The binder covered a mostly helical face of ribosomal protein L30E from Oscillospiraceae, where nonpolar side chains lay beside lysines, arginines and short stretches of loop. Every structure and outcome here was computed, not measured, with each predicted complex judged at its interface.

Target sequence: MSVSKEKLFGLLTICRKAGRMTMGFDSVKESILTDKAKAVFLASDISAKTEKEVRFFADQKAVPVHCIDATIAEIEFSVGRKAGVIGICDEGFAKKLTELIG

Starting nanobody, numbered sequentially rather than by an antibody scheme: QVQLQESGGGLVQAGGSLRLSCAASGTIFSLNIMGWYRQAPGKQREWVAGITNGGFSGYADFVKGRFTISRDNAKNTVFLQMNSLKPEDTAVYYCNRFGPGADEDGGPWGKGTQVTVSS

The two are predicted to dock like this:
């Protein structure tokens, strides 16, 4: 695992423990539609259908969507839950995560 | 083979402050994330705060701005400044690395440091 991935997963772990992260399509969609999500992050191996649906809702609310260099399995190992779609519900965390993938 | 040593606890009146320290071995401290946890009698250990190697920090909701986590990477030390203490903060406080996943810890636990807040 690269140093960038370690930093990414560390920040994601803090986001989850702090209650500033949603995981999974349904939860992230809800966070977009209720104006809580500040950014969305996609695993590298999500289905094309899921990506299309996420981008559809995110675009409606002008929520940025980013791809990360991590598979669903890598995310599960690092943050303890399968997630192809991650919503970040805090502007500070979202900014920092975006800078890490940069 | 002492990996973690917590200190700085004690008895304090409600509204008071304490500064906890955690000396960690270089092997443990080389991890990206260190954190503070607490465990009150009869309750499960709960996460209090975490800090990345680069200094980005996060807190459990019950902290409500009262605690500050910091780290000194040169000394392999993590701190928890605790202000505006309440009786419900009474617990044994532990430091540790974050393990894989949000619900897992990173390794063996130290003895902790007792914080007792009287009303």
């Amino acid at each position: 695992m690269s140093v960038s991935k370690e930093k990414l997963f560390g920040l994601l772990t803090i986001c989850r423990k702090a209650g500033r992260m949603t995981m999974g399509f349904d939860s992230v969609k809800e966070s977009i539609l209720t104006d809580k999500a500040k950014a969305v992050f996609l695993a590298s191996d999500i289905s094309a259908k899921t990506e299309k649906e996420v981008r559809f809702f995110a675009d409606q609310k002008a929520v940025p969507v980013h791809c990360i260099d991590a598979t669903i399995a890598e995310i599960e190992f690092s943050v303890g839950r399968k997630a192809g779609v991650i919503g970040i519900c805090d502007e500070g965390f979202a900014k920092k995560l975006t800078e890490l993938i940069g | 083979q002492v990996q973690l040593q917590e200190s700085g606890g004690g008895l304090v009146q409600a509204g008071g402050s304490l500064r906890l320290s955690c000396a960690a071995s270089g092997t443990i401290f080389s991890l990206n994330i260190m954190g503070w946890y607490r465990q009150a009698p009869g309750k499960q250990r709960e996460w209090v705060a975490g800090i990345t190697n680069g200094g980005f920090s996060g807190y459990a909701d019950f902290v409500k701005g009262r605690f500050t986590i910091s780290r000194d990477n040169a000394k392999n030390t993590v701190f928890l400044q605790m202000n505006s203490l309440k009786p419900e903060d009474t617990a044994v406080y532990y430091c540790n690395r974050f393990g894989p996943g949000a619900d897992e810890d990173g390794g063996p636990w130290g003895k902790g440091t007792q914080v007792t807040v009287s009303s």

At the outset, the binder's Ile33 and Thr52 lay against the target helix around Gly10, its Trp47 against Lys17 and Ala18, and its Phe56 against Leu11, Phe93 and Lys96. CDR3 made backbone hydrogen bonds to the target's Ser78 and Val79, and a salt bridge from Asp103 to the target's Arg16. Each variant was built on the best design so far, called the reference. Substituted residues always belong to the binder.

Isoleucine in place of Phe98, with proline in place of Asp105, seemed to leave predicted affinity higher. The phenyl ring had rested on the target's Thr13 and Lys17, whereas isoleucine only brushed those residues and Ile14. Position 105 had no steady contact either way. The contacts did not explain the gain, though a smaller side chain or a stiffer loop may have helped CDR3 settle. Both substitutions were kept.

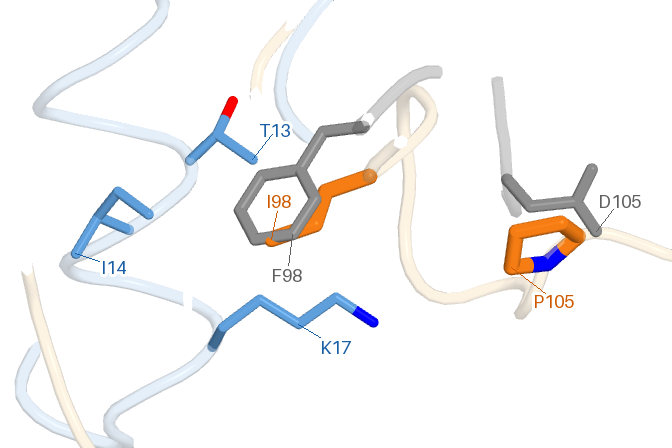
Isoleucine for Phe98 and proline for Asp105 near the target's Thr13, Ile14 and Lys17, with old side chains gray, new ones orange and target residues blue. The close-ups each come from a single predicted structure, whose polar contacts are dashed; a bond that most other predictions lack is treated as absent in the text.

Against the new reference, serine in place of Thr52 and tyrosine in place of Phe56 were predicted to make a better binder. Serine kept the contact with the target's Gly10 using one methyl group fewer. The ring at 56 stayed on the target's Leu11 and Lys96 but exchanged Ile14 and Phe93 for Leu100. A small residue against the helix and a polar-tipped ring beside a lysine were both plausible benefits, and both were carried forward.

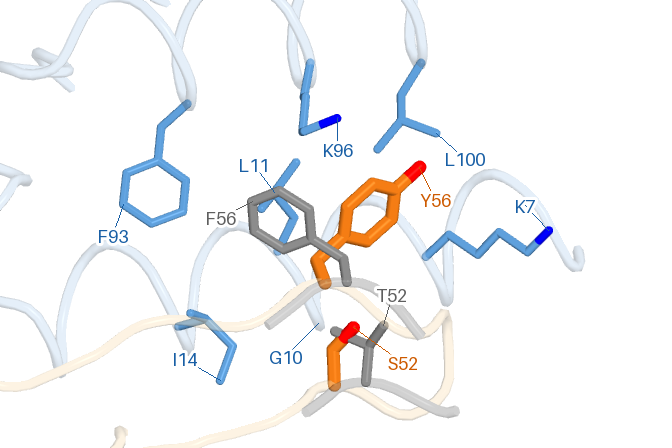
Tyrosine for Phe56 and serine for Thr52, with the target's Gly10, Leu11, Phe93, Lys96 and Leu100.

The modeled complex suggested that arginine in place of Leu31, isoleucine in place of Asn53 and valine in place of Ile98 left binding about the same. Arginine formed a salt bridge with the target's Glu6, and valine sat more firmly on its Lys17. However, position 53 lost its light contacts, and the binder's Gly101 lost a backbone hydrogen bond to the target's Arg16. Gains and losses may have canceled, and the reference stood.

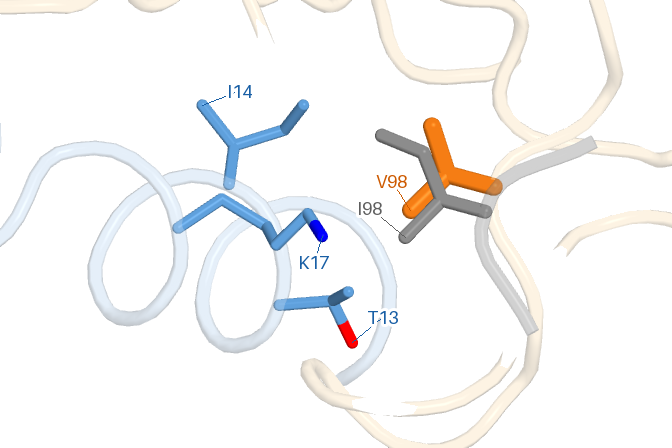
Valine for Ile98 beside the target's Thr13, Ile14 and Lys17.

Summed up briefly, the prediction for arginine in place of Gly54 and isoleucine in place of Gly58 was much worse. The glycines had grazed the target, the first at Lys7 and the second at Ile14 and Phe93, and the variant could not be placed reliably. Bulk at either site may have crowded CDR2 away.

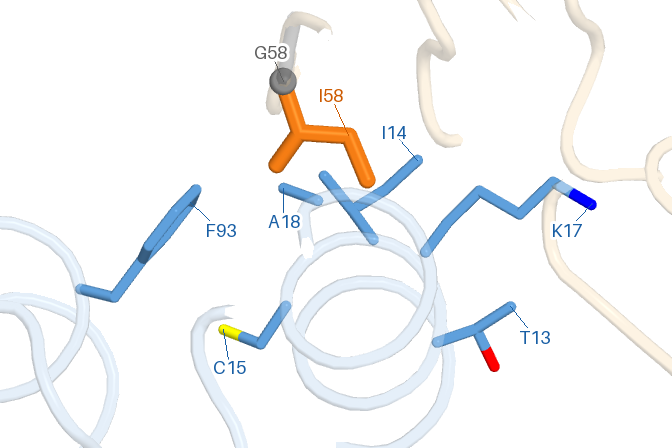
Isoleucine for Gly58, laid onto the earlier pose, near the target's Ile14, Ala18 and Phe93.

The mutant with threonine in place of Ser52 and phenylalanine in place of Ala102 was expected to bind far less avidly than the reference. Threonine still met the target's Gly10. Alanine had lain against the target's Lys17 and hydrogen-bonded to it through the backbone, but phenylalanine hardly reached it. The bond from the binder's Gly101 to Arg16 also went, suggesting a displaced loop, despite a new contact between its Pro100 and the target's Ser78.

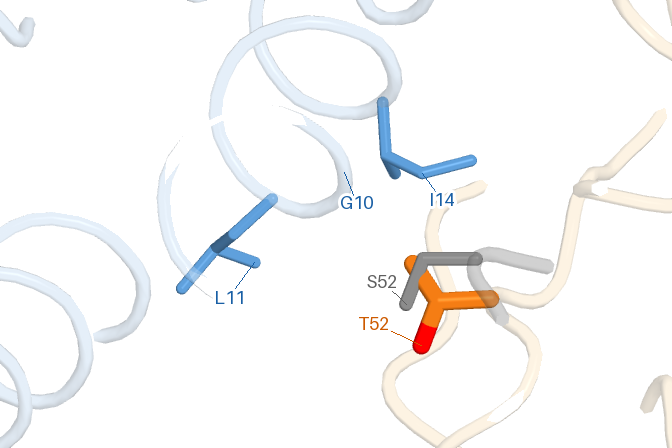
Threonine for Ser52 beside the target's Gly10, Leu11 and Ile14.

With leucine in place of Ile51 and valine in place of Tyr56, the modeled complex weakened. Position 51 still skimmed the target's Ile14. Valine retained the target's Leu11 but fell short of Lys96 and Leu100, so the ring's reach probably mattered. In CDR3, the backbone bond to the target's Lys17 passed from Ala102 to Asp103.

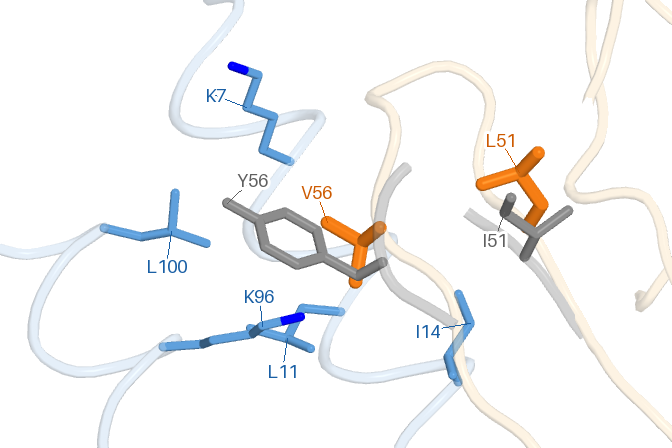
Valine for Tyr56 and leucine for Ile51, with the target's Leu11, Ile14, Lys96 and Leu100.

Aspartate in place of Ser52, with phenylalanine in place of Tyr56, appeared to lower predicted affinity. Position 52 shifted from the target's Gly10 to Leu11, a poor neighbor for a charge, and the ring traded the target's Leu100 for Gly92 and Phe93. CDR3 lost both its Ala102 contacts with the target's Lys17 and its salt bridge to Arg16, so the disturbance apparently spread beyond CDR2.

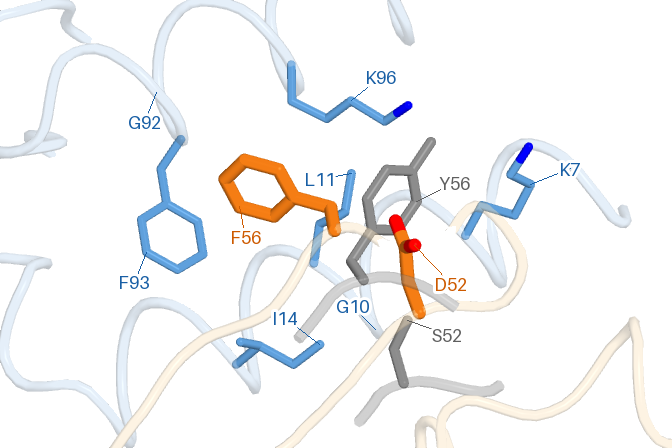
Phenylalanine for Tyr56 and aspartate for Ser52, with the target's Gly10, Leu11, Gly92, Phe93 and Lys96.

Against the reference, leucine in place of Ile98 and tyrosine in place of Gly101 were predicted to make a far poorer binder. No dependable pose emerged. Ile98 had touched the target only lightly, but Gly101 had made backbone hydrogen bonds to the target's Arg16, Ser78 and Val79. Such a close approach may have needed glycine, although leucine could not be ruled out.

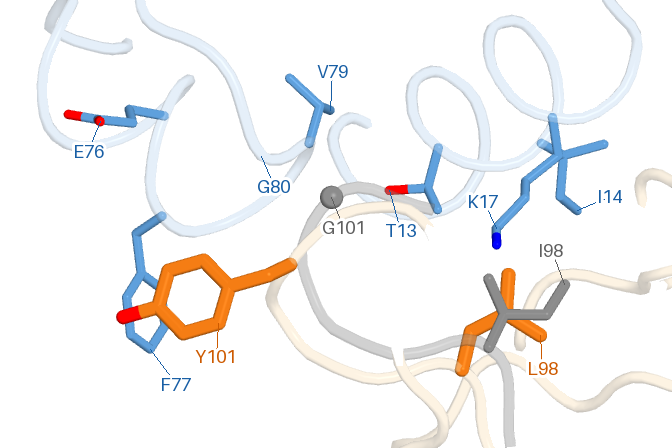
Tyrosine for Gly101 and leucine for Ile98, with the target's Thr13, Lys17, Phe77 and Val79.

Modeling suggested that glutamate in place of Gly54 and tryptophan in place of Ser57 loosened binding greatly. Glutamate lay against the target's Lys7 but also near its Glu6, where repulsion was likely. Tryptophan added only a glancing contact with the target's Lys96. Meanwhile, the binder's Tyr56 left the target's Leu100, and its Ala102 let go of Lys17.

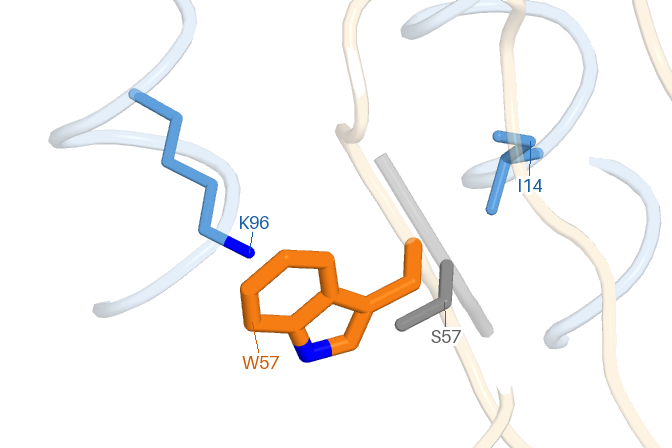
Tryptophan for Ser57 near the target's Ile14 and Lys96.

In short, arginine in place of Ile51 and alanine in place of Ser57 were computed to be much worse. Both original residues had been at the fringe of the target's Ile14, and the variant found no convincing position. Residue 51 usually points into a nanobody's core, so a charge there may have unsettled CDR2.

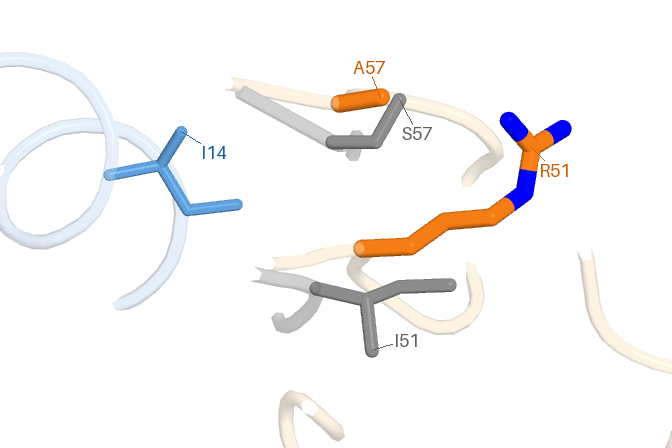
Alanine for Ser57 and arginine for Ile51 near the target's Ile14.

The mutant with arginine in place of Ser52 and serine in place of Asp103 was expected to bind much less avidly. Its placement was too uncertain to read contacts from. Arginine was probably too long for the space over the target's Gly10, and serine removed the charge that had paired with the target's Arg16.

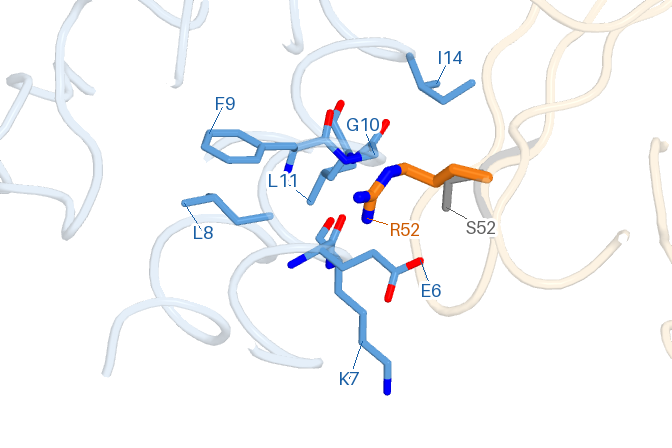
Arginine for Ser52, laid onto the earlier pose, near the target's Lys7, Gly10 and Leu11.

Owing to threonine in place of Ser52 and leucine in place of Pro100, the predicted complex weakened. Threonine sat on the target's Leu11 rather than Gly10, and leucine settled on Ser78, which proline had only brushed. That added contact came with losses: the binder's Tyr56 left the target's Leu100, and its Ala102 left Lys17. Either the extra methyl or a looser loop could have shifted the fit.

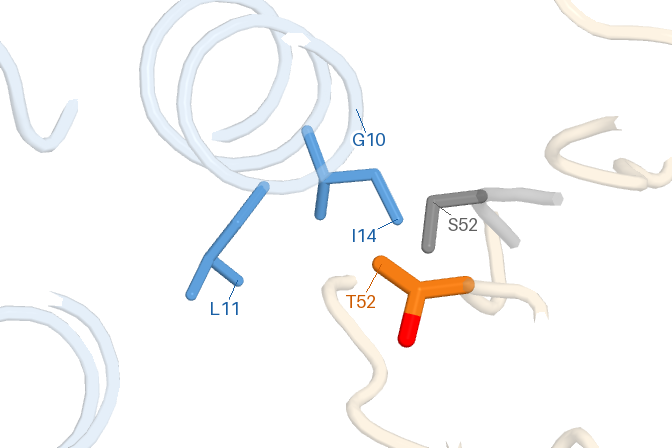
Threonine for Ser52 with the target's Gly10, Leu11 and Ile14.

Alanine in place of Gly54, threonine in place of Ser57 and aspartate in place of Glu104 seemed to raise predicted affinity. Alanine's methyl rested on the target's Lys7, which glycine had merely grazed, while threonine kept light contacts with Ile14 and Phe93. Aspartate formed a salt bridge with the target's Lys17 where the longer glutamate had found no steady partner. Either new interaction could have helped, and all three substitutions entered the reference.

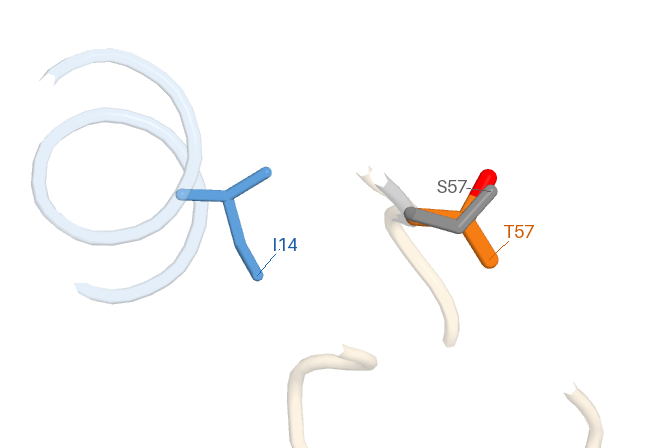
Threonine for Ser57 near the target's Ile14.

Against this reference, alanine in place of Leu31 and leucine in place of Ile51 were predicted to make a poorer binder. Position 31 lost its faint contact with the target's Glu6. Leucine skimmed Ile14 as before, but neighboring Ser52 came off the target's Gly10, hinting that Ile51 helped to position CDR2.

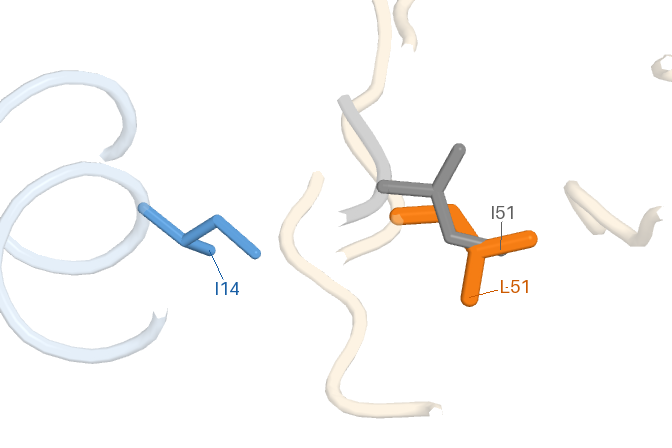
Leucine for Ile51 near the target's Ile14.

The modeled complex suggested that phenylalanine in place of Tyr59 and isoleucine in place of Gly99 tightened binding. Position 59 still only grazed the target's Ala18, and 99 had no steady contact. Elsewhere, the backbone bond to the target's Lys17 moved from Ala102 to Asp103, Ile33 left the target's Gly10, and the binder's Lys64 neared the like-charged Arg16 neighbor, Arg20 of the target. These contacts offered no clear explanation, and loop shape may have mattered more. Both substitutions were kept.

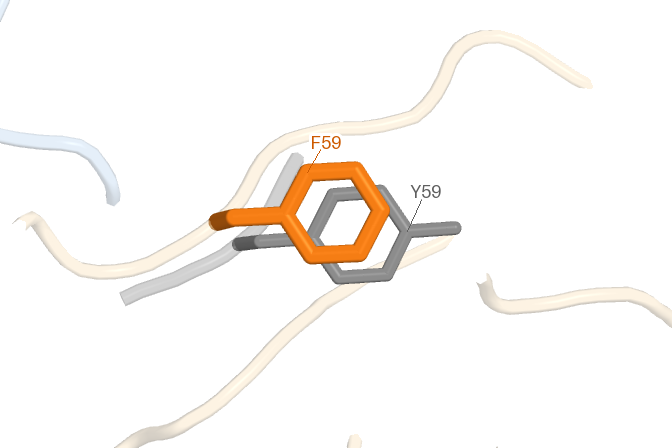
Phenylalanine for Tyr59, with no target residue close enough to be drawn.

Put simply, valine in place of Ala54 and aspartate in place of Thr57 were predicted to be far worse. Valine stayed on the target's Lys7, and aspartate even gained a salt bridge to Lys96, so the contacts did not account for the drop. Branching at 54 may have strained the turn, or a charge near the target's Ile14 and Phe93 may have been costly.

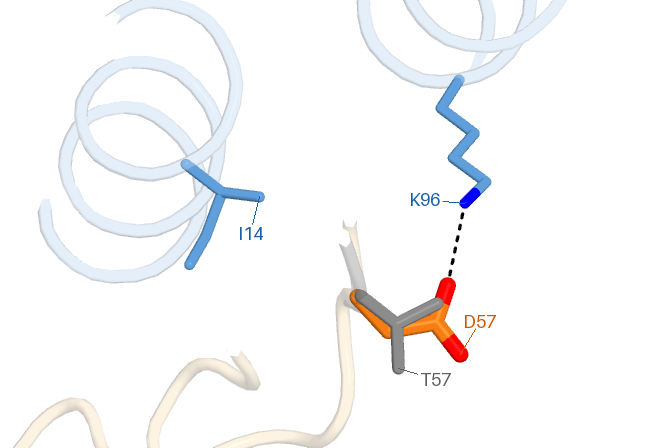
Aspartate for Thr57 with the target's Ile14 and Lys96.

The mutant with valine in place of Ile51 and methionine in place of Gly58 was expected to bind far less avidly. Both positions had lightly touched the target's Ile14, and the variant had no trustworthy pose. As with isoleucine earlier, a large residue at 58 may have lacked room.

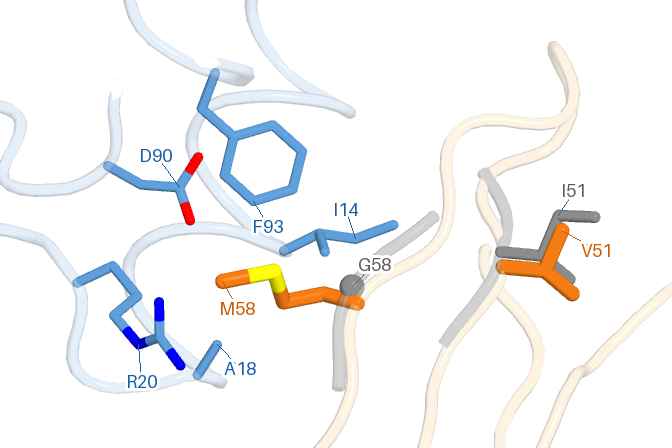
Methionine for Gly58 and valine for Ile51, with the target's Ile14, Ala18 and Phe93.

With alanine in place of both Gly58 and Pro100, the computed complex weakened. Ala58 pressed on the target's Ile14 and Phe93, while position 100 moved from the target's Ser78 to Val79. The binder lost hydrogen bonds from Asn53 to Glu6 and from Gly101 to Ser78, plus its salt bridge to Arg16. Even a methyl at 58 may have acted as a wedge, or CDR3 may have needed proline's rigidity.

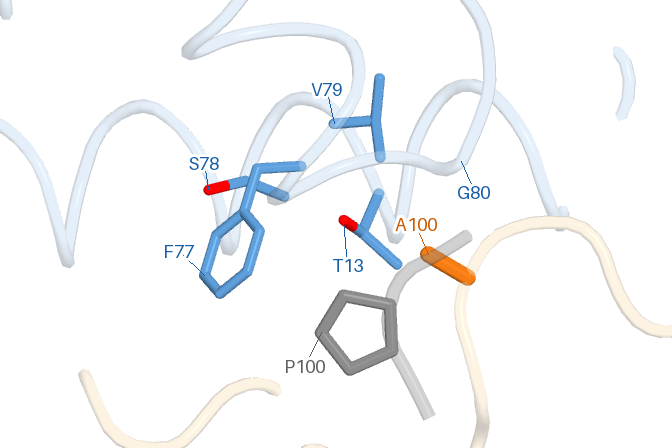
Alanine for Pro100 with the target's Phe77, Ser78 and Val79.

Methionine in place of Ile33, serine in place of Gly50 and tryptophan in place of Tyr56 appeared to leave predicted affinity far lower. The original residues had met the target at Thr13, Ile14, Leu11 and Lys96, and the variant could not be positioned with confidence. All three replacements were longer or larger, so crowding was plausible.

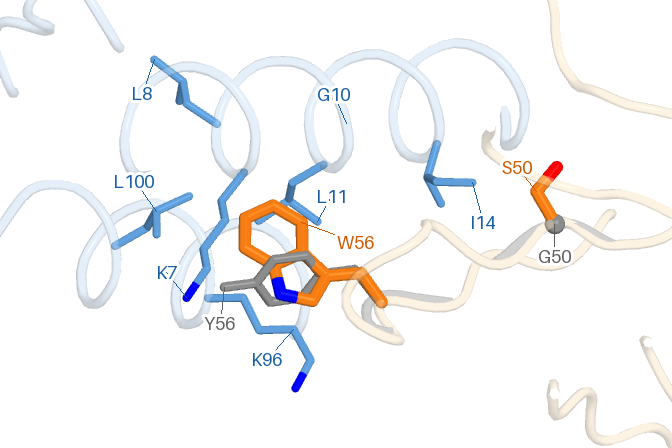
Tryptophan for Tyr56 and serine for Gly50, laid onto the earlier pose, near the target's Leu11, Ile14 and Lys96.

The best design overall carried Ser52, Ala54, Tyr56, Thr57, Phe59, Ile98, Ile99, Asp104 and Pro105. It was predicted to bind far better than the starting nanobody, with a confidently modeled interface.

Final sequence: QVQLQESGGGLVQAGGSLRLSCAASGTIFSLNIMGWYRQAPGKQREWVAGISNAGYTGFADFVKGRFTISRDNAKNTVFLQMNSLKPEDTAVYYCNRIIPGADDPGGPWGKGTQVTVSS

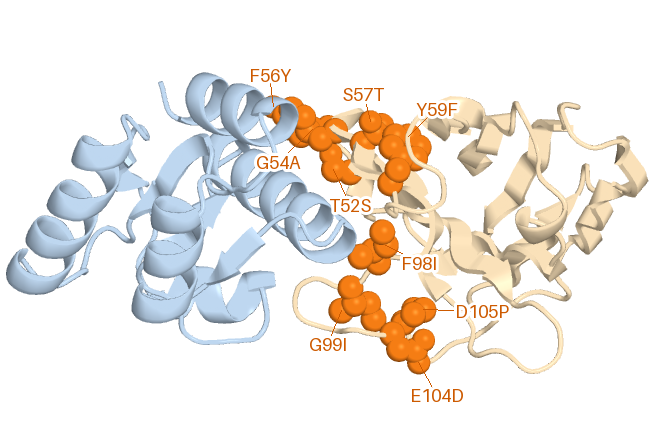
The whole final complex, with the target pale blue, the binder pale orange and side chains that differ from the start as orange spheres.

The predictions favored a close, uncrowded fit to the target helix, although no substitution was tested alone. On the binder, that meant isoleucine at 33 against the target's Thr13 and Ile14, tryptophan at 47 against Lys17 and Ala18, serine at 52 over Gly10, alanine at 54 on Lys7, and tyrosine at 56 across Leu11 and Lys96. Polar support came from the binder's Asn53, hydrogen-bonded to the target's Glu6, and its Asp61, paired with Arg20. In CDR3, the models favored a medium nonpolar residue at 98 on the target's Lys17, proline at 100 and glycine at 101 against Ser78, and aspartate at 103 for Arg16.

They disfavored variants that replaced the binder's Ile51, added a side chain at 58 or 101, went beyond serine at 52 or alanine at 54, or put bulk or charge at 57. A new salt bridge did not by itself ensure better predicted binding, and the favored designs kept small residues where the two proteins came closest.